# Nanobody design against a nuclear transport factor 2 family protein

The target is a nuclear transport factor 2 family protein from Actinomycetota, possibly one domain of it.

Target sequence: MAEPEIERLLARYCQRCDDGDWEAFAELFAVDARFVVMGRTSEGRAAIRAFLEGSMPPERRGKHLIAQSDVEVDASGDTAFAVTDFTFVAKVDGGYAITSAGRYHDDLRRDAGGEWRFARREIRFL

Starting nanobody, numbered sequentially rather than by an antibody scheme: QVQLVESGGGSVQPGESLRLSCQASGRNLIAHNMAWYRQAPGKQRELVARIRFDDRTEYGDSAWGRFTISRDNTRNTVYLQMTSLNVEDTAVYYCNGIFVPLYRLTEPEDYWGRGTQVTVSS

Predicted complex (target, then binder):
């Protein structure tokens, strides 16, 4: 039951980030969430948004493409762990290229309203 | 387009302190490695200090123990606090920023300010 909602969350991260929809993007995270990449930790929605928005100016946006996630929901049904491979496709001279690949390591939490959110996302690049 | 503007340079006497500022516009510095370089007449440009986007710092030999780099991402500004200045610190000081891409690009994005003069003389 939780896995389709978790898959939607993972897809929305990609789409909202790719679109620069930073208000809706930040809502995917718990208020106290952490985002970890290349030794940097961003804590809370505002810091996570500021980092991702700063890393993804309009001229550097592309498409995040994710593979099927390996999801483990705990016995409570209110927390989960997900591991997802991703690639990033950018427009380049004469076409499109994969310019990055890596793996997301996610701690996910269902809030009191029943919404799944990222409690922690760590990006590990290939 | 990203612009870096240095300020805070000037003339001081040996032993005095100065604080340089580098204000960025056009982009948020949060995703950049930032640095101060300097160039004295007839010398090559040399690293003074670097602050990485993860806040780790690195200092050139000439700056060690006397200078401190810091950043304020909410003000989009990088600072260089210089103490115990001597005549050999006389140079043009340049702010440098390197965008740290989450995703590989074909060309590096390297930004330089126009520099601010620091003169240390009796």
């Amino acid at each position: 039951m939780a896995e389709p909602e978790i898959e939607r969350l993972l897809a929305r991260y990609c789409q909202r980030c790719d679109d620069g929809d930073w208000e809706a993007f930040a809502e995917l995270f718990a208020v106290d969430a952490r985002f970890v990449v290349m030794g940097r930790t961003s804590e809370g929605r505002a810091a996570i948004r500021a980092f991702l928005e700063g890393s993804m100016p309009p001229e550097r946006r592309g498409k995040h493409l994710i593979a099927q996630s390996d999801v483990e929901v705990d016995a409570s049904g209110d927390t989960a762990f997900a591991v997802t491979d991703f690639t990033f496709v950018a427009k380049v001279d004469g076409g499109y290229a994969i310019t990055s690949a890596g793996r997301y390591h996610d701690d996910l939490r269902r809030d009191a309203g029943g919404e799944w959110r990222f409690a922690r996302r760590e990006i590990r690049f290939l | 387009q990203v612009q870096l503007v240095e300020s805070g340079g000037g003339s001081v006497q040996p032993g005095e302190s100065l604080r340089l500022s580098c204000q960025a516009s056009g982009r948020n510095l949060i995703a950049h490695n930032m640095a101060w370089y300097r160039q004295a007449p007839g010398k090559q440009r040399e690293l003074v200090a670097r602050i990485r986007f993860d806040d780790r710092t690195e200092y050139g030999d000439s700056a060690w123990g006397r200078f401190t780099i810091s950043r304020d991402n909410t003000r989009n500004t990088v600072y260089l606090q210089m103490t115990s200045l001597n005549v050999e610190d006389t140079a043009v000081y340049y702010c440098n920023g390197i965008f740290v891409p989450l995703y590989r690009l074909t060309e590096p994005e390297d930004y330089w300010g126009r520099g601010t003069q620091v003169t240390v003389s009796s």

All structures and outcomes here are computed predictions, and none has been tested by experiment.

Step 1. Put simply, F53Y in CDR2 with L102I in CDR3 is predicted to make this binder stick far less tightly. Originally, F53 rests against target M38, R40 and F51, while L102 meets target V37, F51, S55 and F125. Both mutations are conservative, yet the variant has no reliable pose, so neither can be singled out.

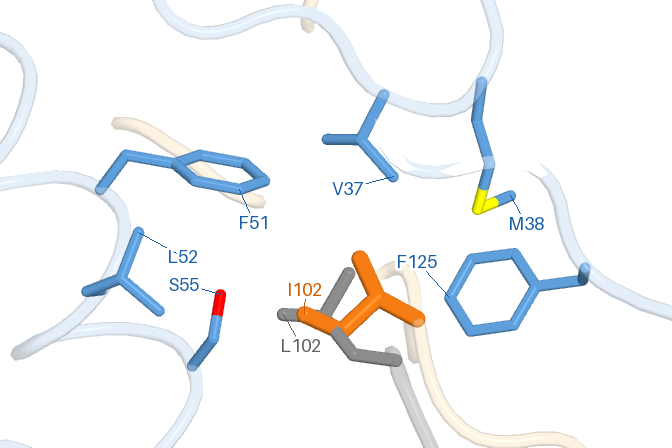
Binder L102I near target V37, F51 and F125, with the old side chain gray, the new one orange and target residues blue. Throughout, dashed lines are the polar contacts of just the one model drawn; the discussion ignores those that don't recur across predictions.

Step 2. The binder bearing Y103F and E109W, both in CDR3, falls far below the incumbent, still the starting design, in predicted binding. Y103F removes the hydroxyl that presumably supplies the hydrogen bond to target H64, and E109W removes the charge pairing with target R60. Either loss could matter, but the new contacts are uncertain.

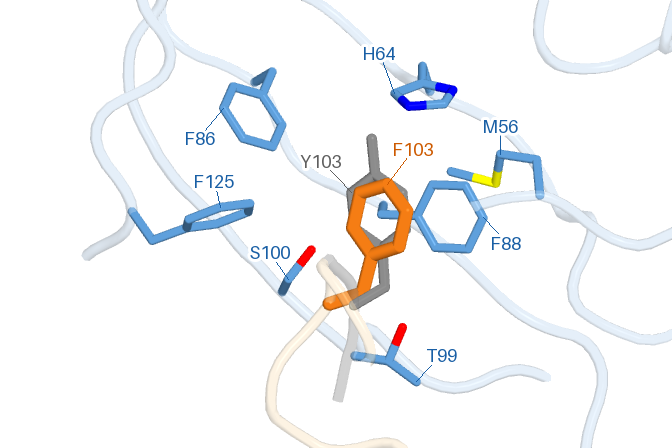
Binder Y103F near target M56, H64, F88 and F125.

Step 3. The R27Y and F53E variant is one to drop, with far worse predicted binding. In CDR1, R27 forms a salt bridge with target E59 that tyrosine cannot make. F53E puts a charge where a ring lies against target M38 and F51, which is plausibly costly. No dependable pose emerges.

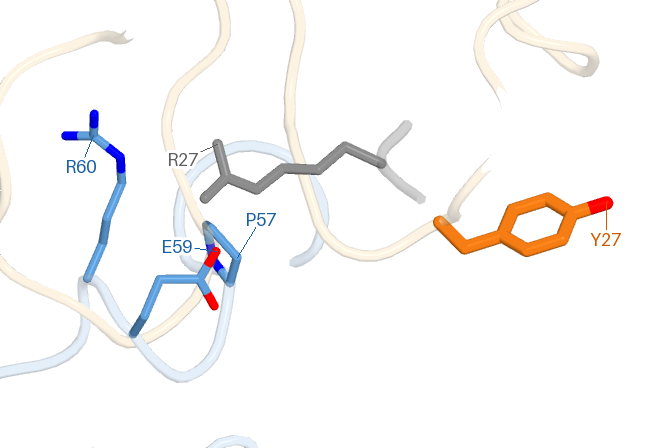
Binder R27Y, overlaid on the earlier pose, near target P57, E59 and R60.

Step 4. Together, F99Y, L102F and Y103L are expected to loosen binding greatly. These mutations rework the CDR3 contacts: F99 lies against target S55 and R60, L102 gains bulk, and position 103 loses the ring that meets target M56, H64 and F88. A shape mismatch is possible, though the variant cannot be placed reliably enough to tell.

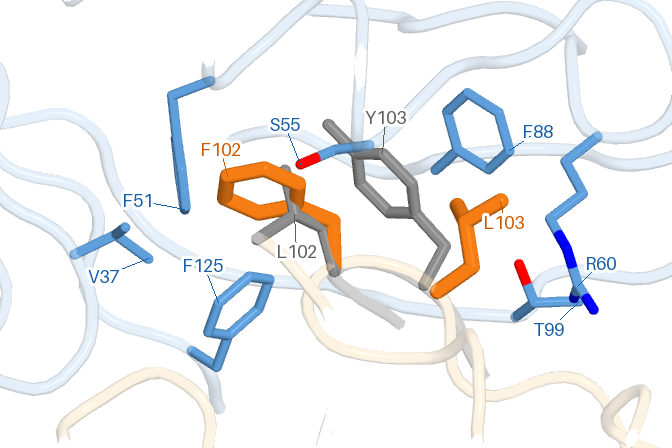
Binder Y103L and L102F near target V37, F51, F88 and F125.

Step 5. The binder bearing I30V and L102M performs like the incumbent in the predictions and is not kept. In CDR1, V30 retains target A50 and F51 and makes a backbone hydrogen bond to target R40. M102 trades target S55 for M38 while keeping V37, F51 and F125, suggesting that a flexible hydrophobic chain can stand in for leucine.

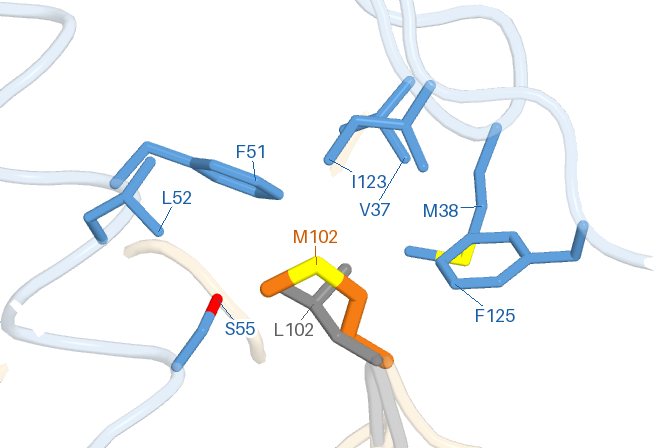
Binder L102M near target V37, M38, F51 and F125.

Step 6. The L102S and Y103R variant is discarded, as its modelled binding is far worse. Serine offers little to the nonpolar patch around target V37 and F51, and arginine brings a charge to the position facing target F88 and F125. Lost hydrophobic contact is a reasonable guess, with no trustworthy pose to confirm it.

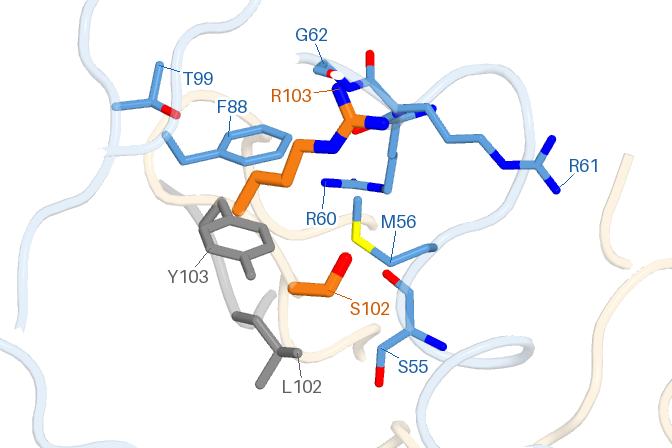
Binder Y103R and L102S, overlaid on the earlier pose, near target S55, M56, R60 and F88.

Step 7. On its own, L102W makes the binder stick less tightly in the prediction. Tryptophan keeps leucine's partners, adds target M38, L52 and I123, and hydrogen-bonds to target S55. Binder L105 also gains a backbone bond with target T99. However, binder Y103 loses both its packing and its hydrogen bond with target H64, so the larger ring may gain contact at its neighbor's expense.

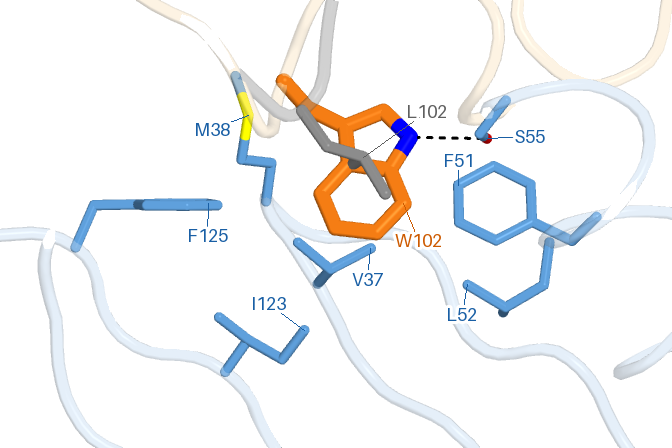
Binder L102W near target M38, F51, L52, S55 and I123.

Step 8. The binder bearing D54W, L102T and Y103V is predicted to underperform the incumbent by a wide margin. In CDR2, D54W removes a negative charge beside target R40. In CDR3, the short, branched replacements probably cannot cover the surface that leucine and tyrosine reach. The pose is unresolved, and the effects cannot be separated.

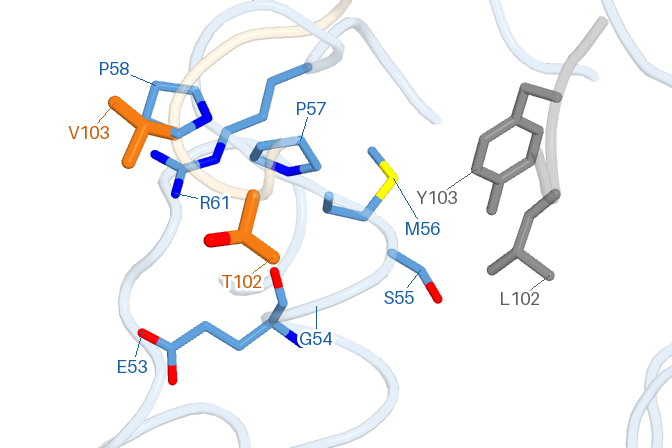
Binder Y103V and L102T, overlaid on the earlier pose, near target G54, S55, M56 and P57.

Step 9. The D54L, F99Q and L105Y variant is set aside, with far weaker computed binding. It gives up the acid beside target R40 and the ring against target S55 and R60, and enlarges a CDR3 residue that has no consistent partner. Without a credible pose, the cause stays open.

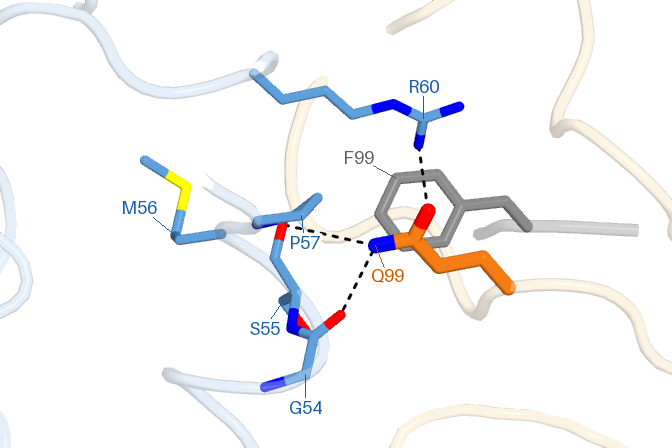
Binder F99Q near target S55, M56 and R60.

Step 10. Put simply, N28F in CDR1 is predicted to tighten binding, and this variant becomes the incumbent. N28 only grazes target A50 and G54, whereas F28 lies against G54, where the absence of a side chain may leave room for a flat ring on the helix. The pose also shifts: binder I30 moves from target R40 to V37 and M38, and binder H32 reaches M38. Binder R27 loses its salt bridge to target E59 but escapes the like charge of R60. The gain may owe something to this rearrangement.

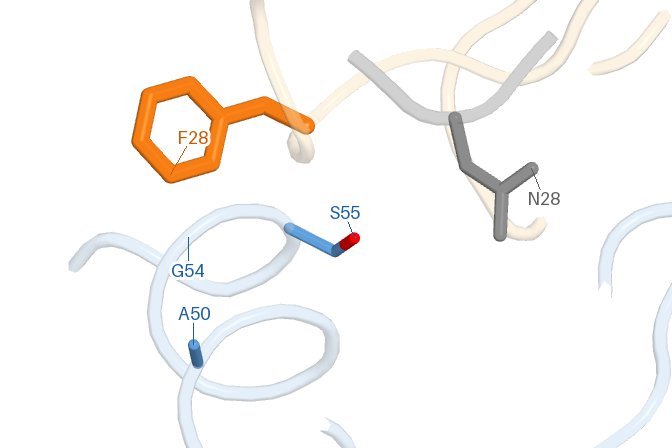
Binder N28F near target A50, G54 and S55, with the old binder overlaid on the new pose.

Step 11. The binder bearing L102V trails the incumbent greatly in predicted binding. In the shifted pose, L102 touches target S55 and M56, while the valine variant has no convincing placement. Valine is still hydrophobic but is shorter and branches nearer the backbone, so reach and shape appear to matter here.

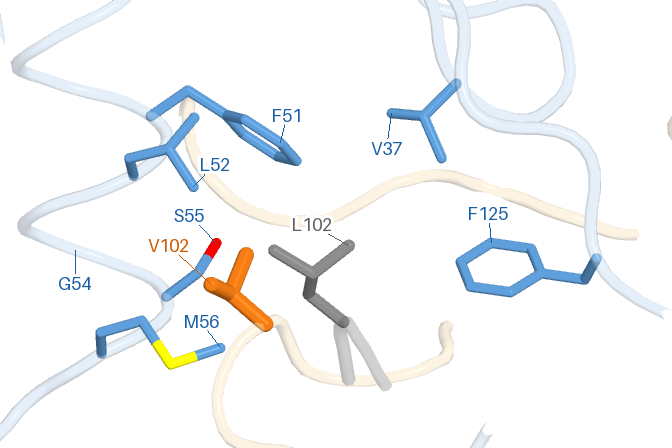
Binder L102V, overlaid on the earlier pose, near target V37, F51, S55 and M56.

Step 12. The I30L, F53Y and R104W variant is a keeper, with better predicted binding. In CDR3, R104 sits near the like-charged target R60. W104 instead packs against R60, hydrogen-bonds to its backbone, and reaches target F88, A90, V92 and T99. L30 adds target R40 to its contacts, and Y53 stays on target M38. Binder Y103 gains hydrogen bonds to target Y13 and S100, and binder R27 gains one to target R40, although some packing is lost elsewhere. Replacing repulsion with broad aromatic contact is an attractive explanation, but no variant isolates R104W.

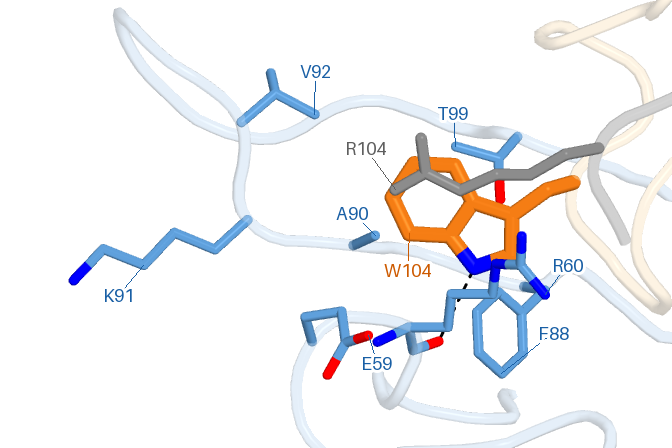
Binder R104W near target R60, F88, A90, V92 and T99.

Step 13. By itself, L29N in CDR1 is expected to make the binder stick far less tightly. L29 has no lasting target contact, and N29 only brushes target R40. Binder L102 picks up target F125, but the hydrogen bonds from binder R27 to target R40 and binder Y103 to target Y13 disappear. Leucine may support the loop's shape, since its direct contacts do not explain the loss.

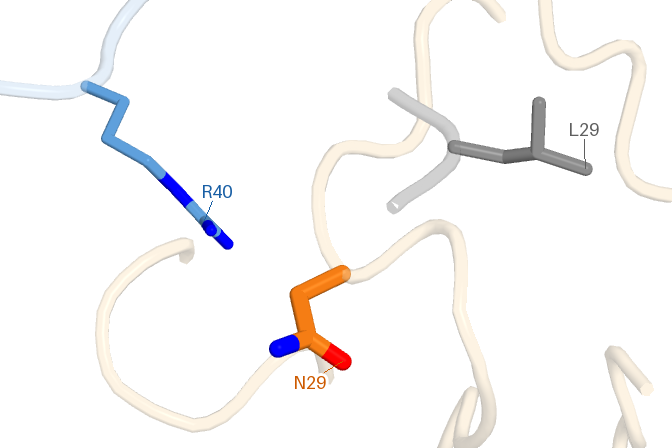
Binder L29N near target R40, with the old binder overlaid on the new pose.

Step 14. The binder bearing M34T in CDR1 and P108G in CDR3 outperforms the incumbent in the predictions, and both mutations carry forward. Neither position consistently touches the target, before or after. Binder Y53 now reaches target F125 and hydrogen-bonds to the backbone of target L126. An indirect adjustment of the loops is plausible, with each mutation's share unknown.

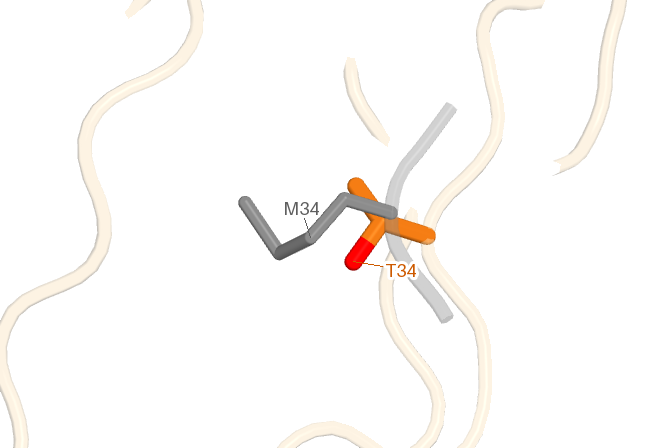
Binder M34T, with no target residue close enough to be drawn.

Step 15. The L102N variant is dropped, with far worse modelled binding. L102 now rests on target V37 and S55, and asparagine yields no reliable pose. Because the two side chains are similar in size, the result suggests that this site needs nonpolar character.

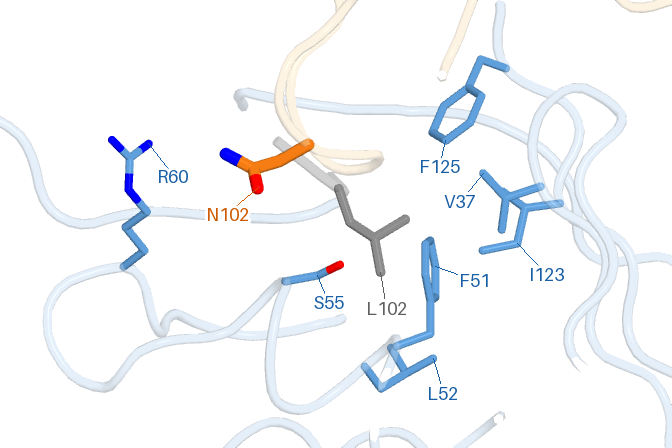
Binder L102N near target V37, F51, S55 and F125.

Step 16. Taken together, L29Q and L30V are predicted to loosen binding. Q29 makes a backbone hydrogen bond to target R40, and binder L102 gains target F51 and F125. However, where L30 spans target V37, M38 and R40, V30 reaches only M38. Either the shorter reach or the loss of leucine at 29 could be responsible.

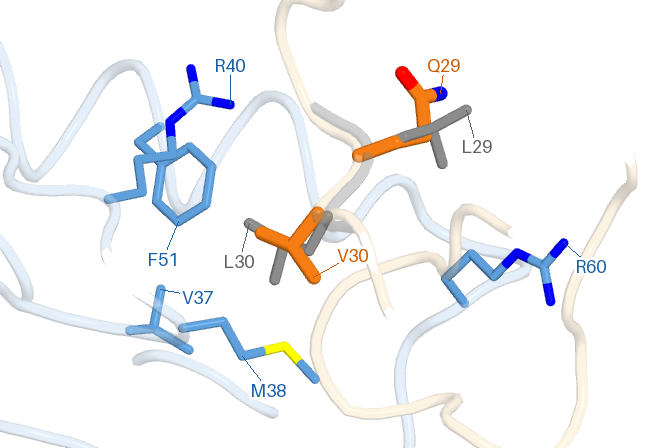
Binder L30V and L29Q near target V37, M38 and R40.

Step 17. The binder bearing F28N, R52F and L102F falls far short of the incumbent in computed binding. F28N removes the ring lying on target F51, G54 and S55, R52F alters a CDR2 residue with no regular target partner, and L102F adds bulk beside target V37 and S55. Undoing step 10 probably contributes, but the pose is too uncertain to say more.

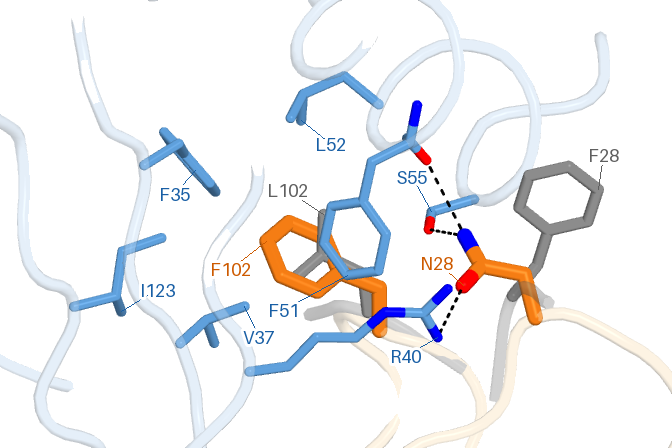
Binder L102F and F28N near target V37, R40, F51 and S55.

The best design comes from step 14. It carries N28F, I30L, M34T, F53Y, R104W and P108G, has a confidently modelled interface, and is predicted to bind far better than the start.

Final sequence: QVQLVESGGGSVQPGESLRLSCQASGRFLLAHNTAWYRQAPGKQRELVARIRYDDRTEYGDSAWGRFTISRDNTRNTVYLQMTSLNVEDTAVYYCNGIFVPLYWLTEGEDYWGRGTQVTVSS

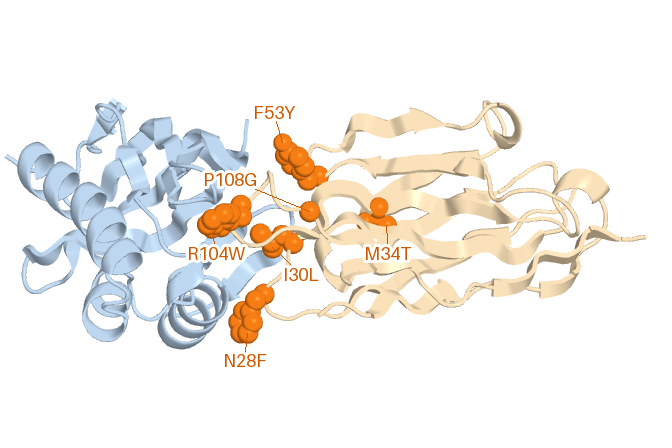
The final complex, with the target pale blue, the binder pale orange and side chains that differ from the start as orange spheres.

The predictions favor a hydrophobic and aromatic CDR3 at the center of the interface. Binder position 102 suits leucine, with methionine tolerated alongside I30V in the starting pose. Y103 sits among target M56, F86, F88, I123 and F125 while hydrogen-bonding to target Y13, H64 and Y104, a setting suited to a ring with a polar tip. W104 covers the surface from target R60 to V92, and binder L105 pairs its backbone with target T99.

Around that center, the predictions favor a ring at binder 28 against the helix at target G54, leucine at binder 30 on target V37 and M38, and tyrosine at binder 53 by target M38 and F125. They also favor keeping binder L29 and the T34 and G108 pair, despite their lack of steady contact. They argue against short, polar or very bulky residues at binder 102 and, less certainly because those mutations come in groups, against replacing Y103 or leaving a positive charge near target R60.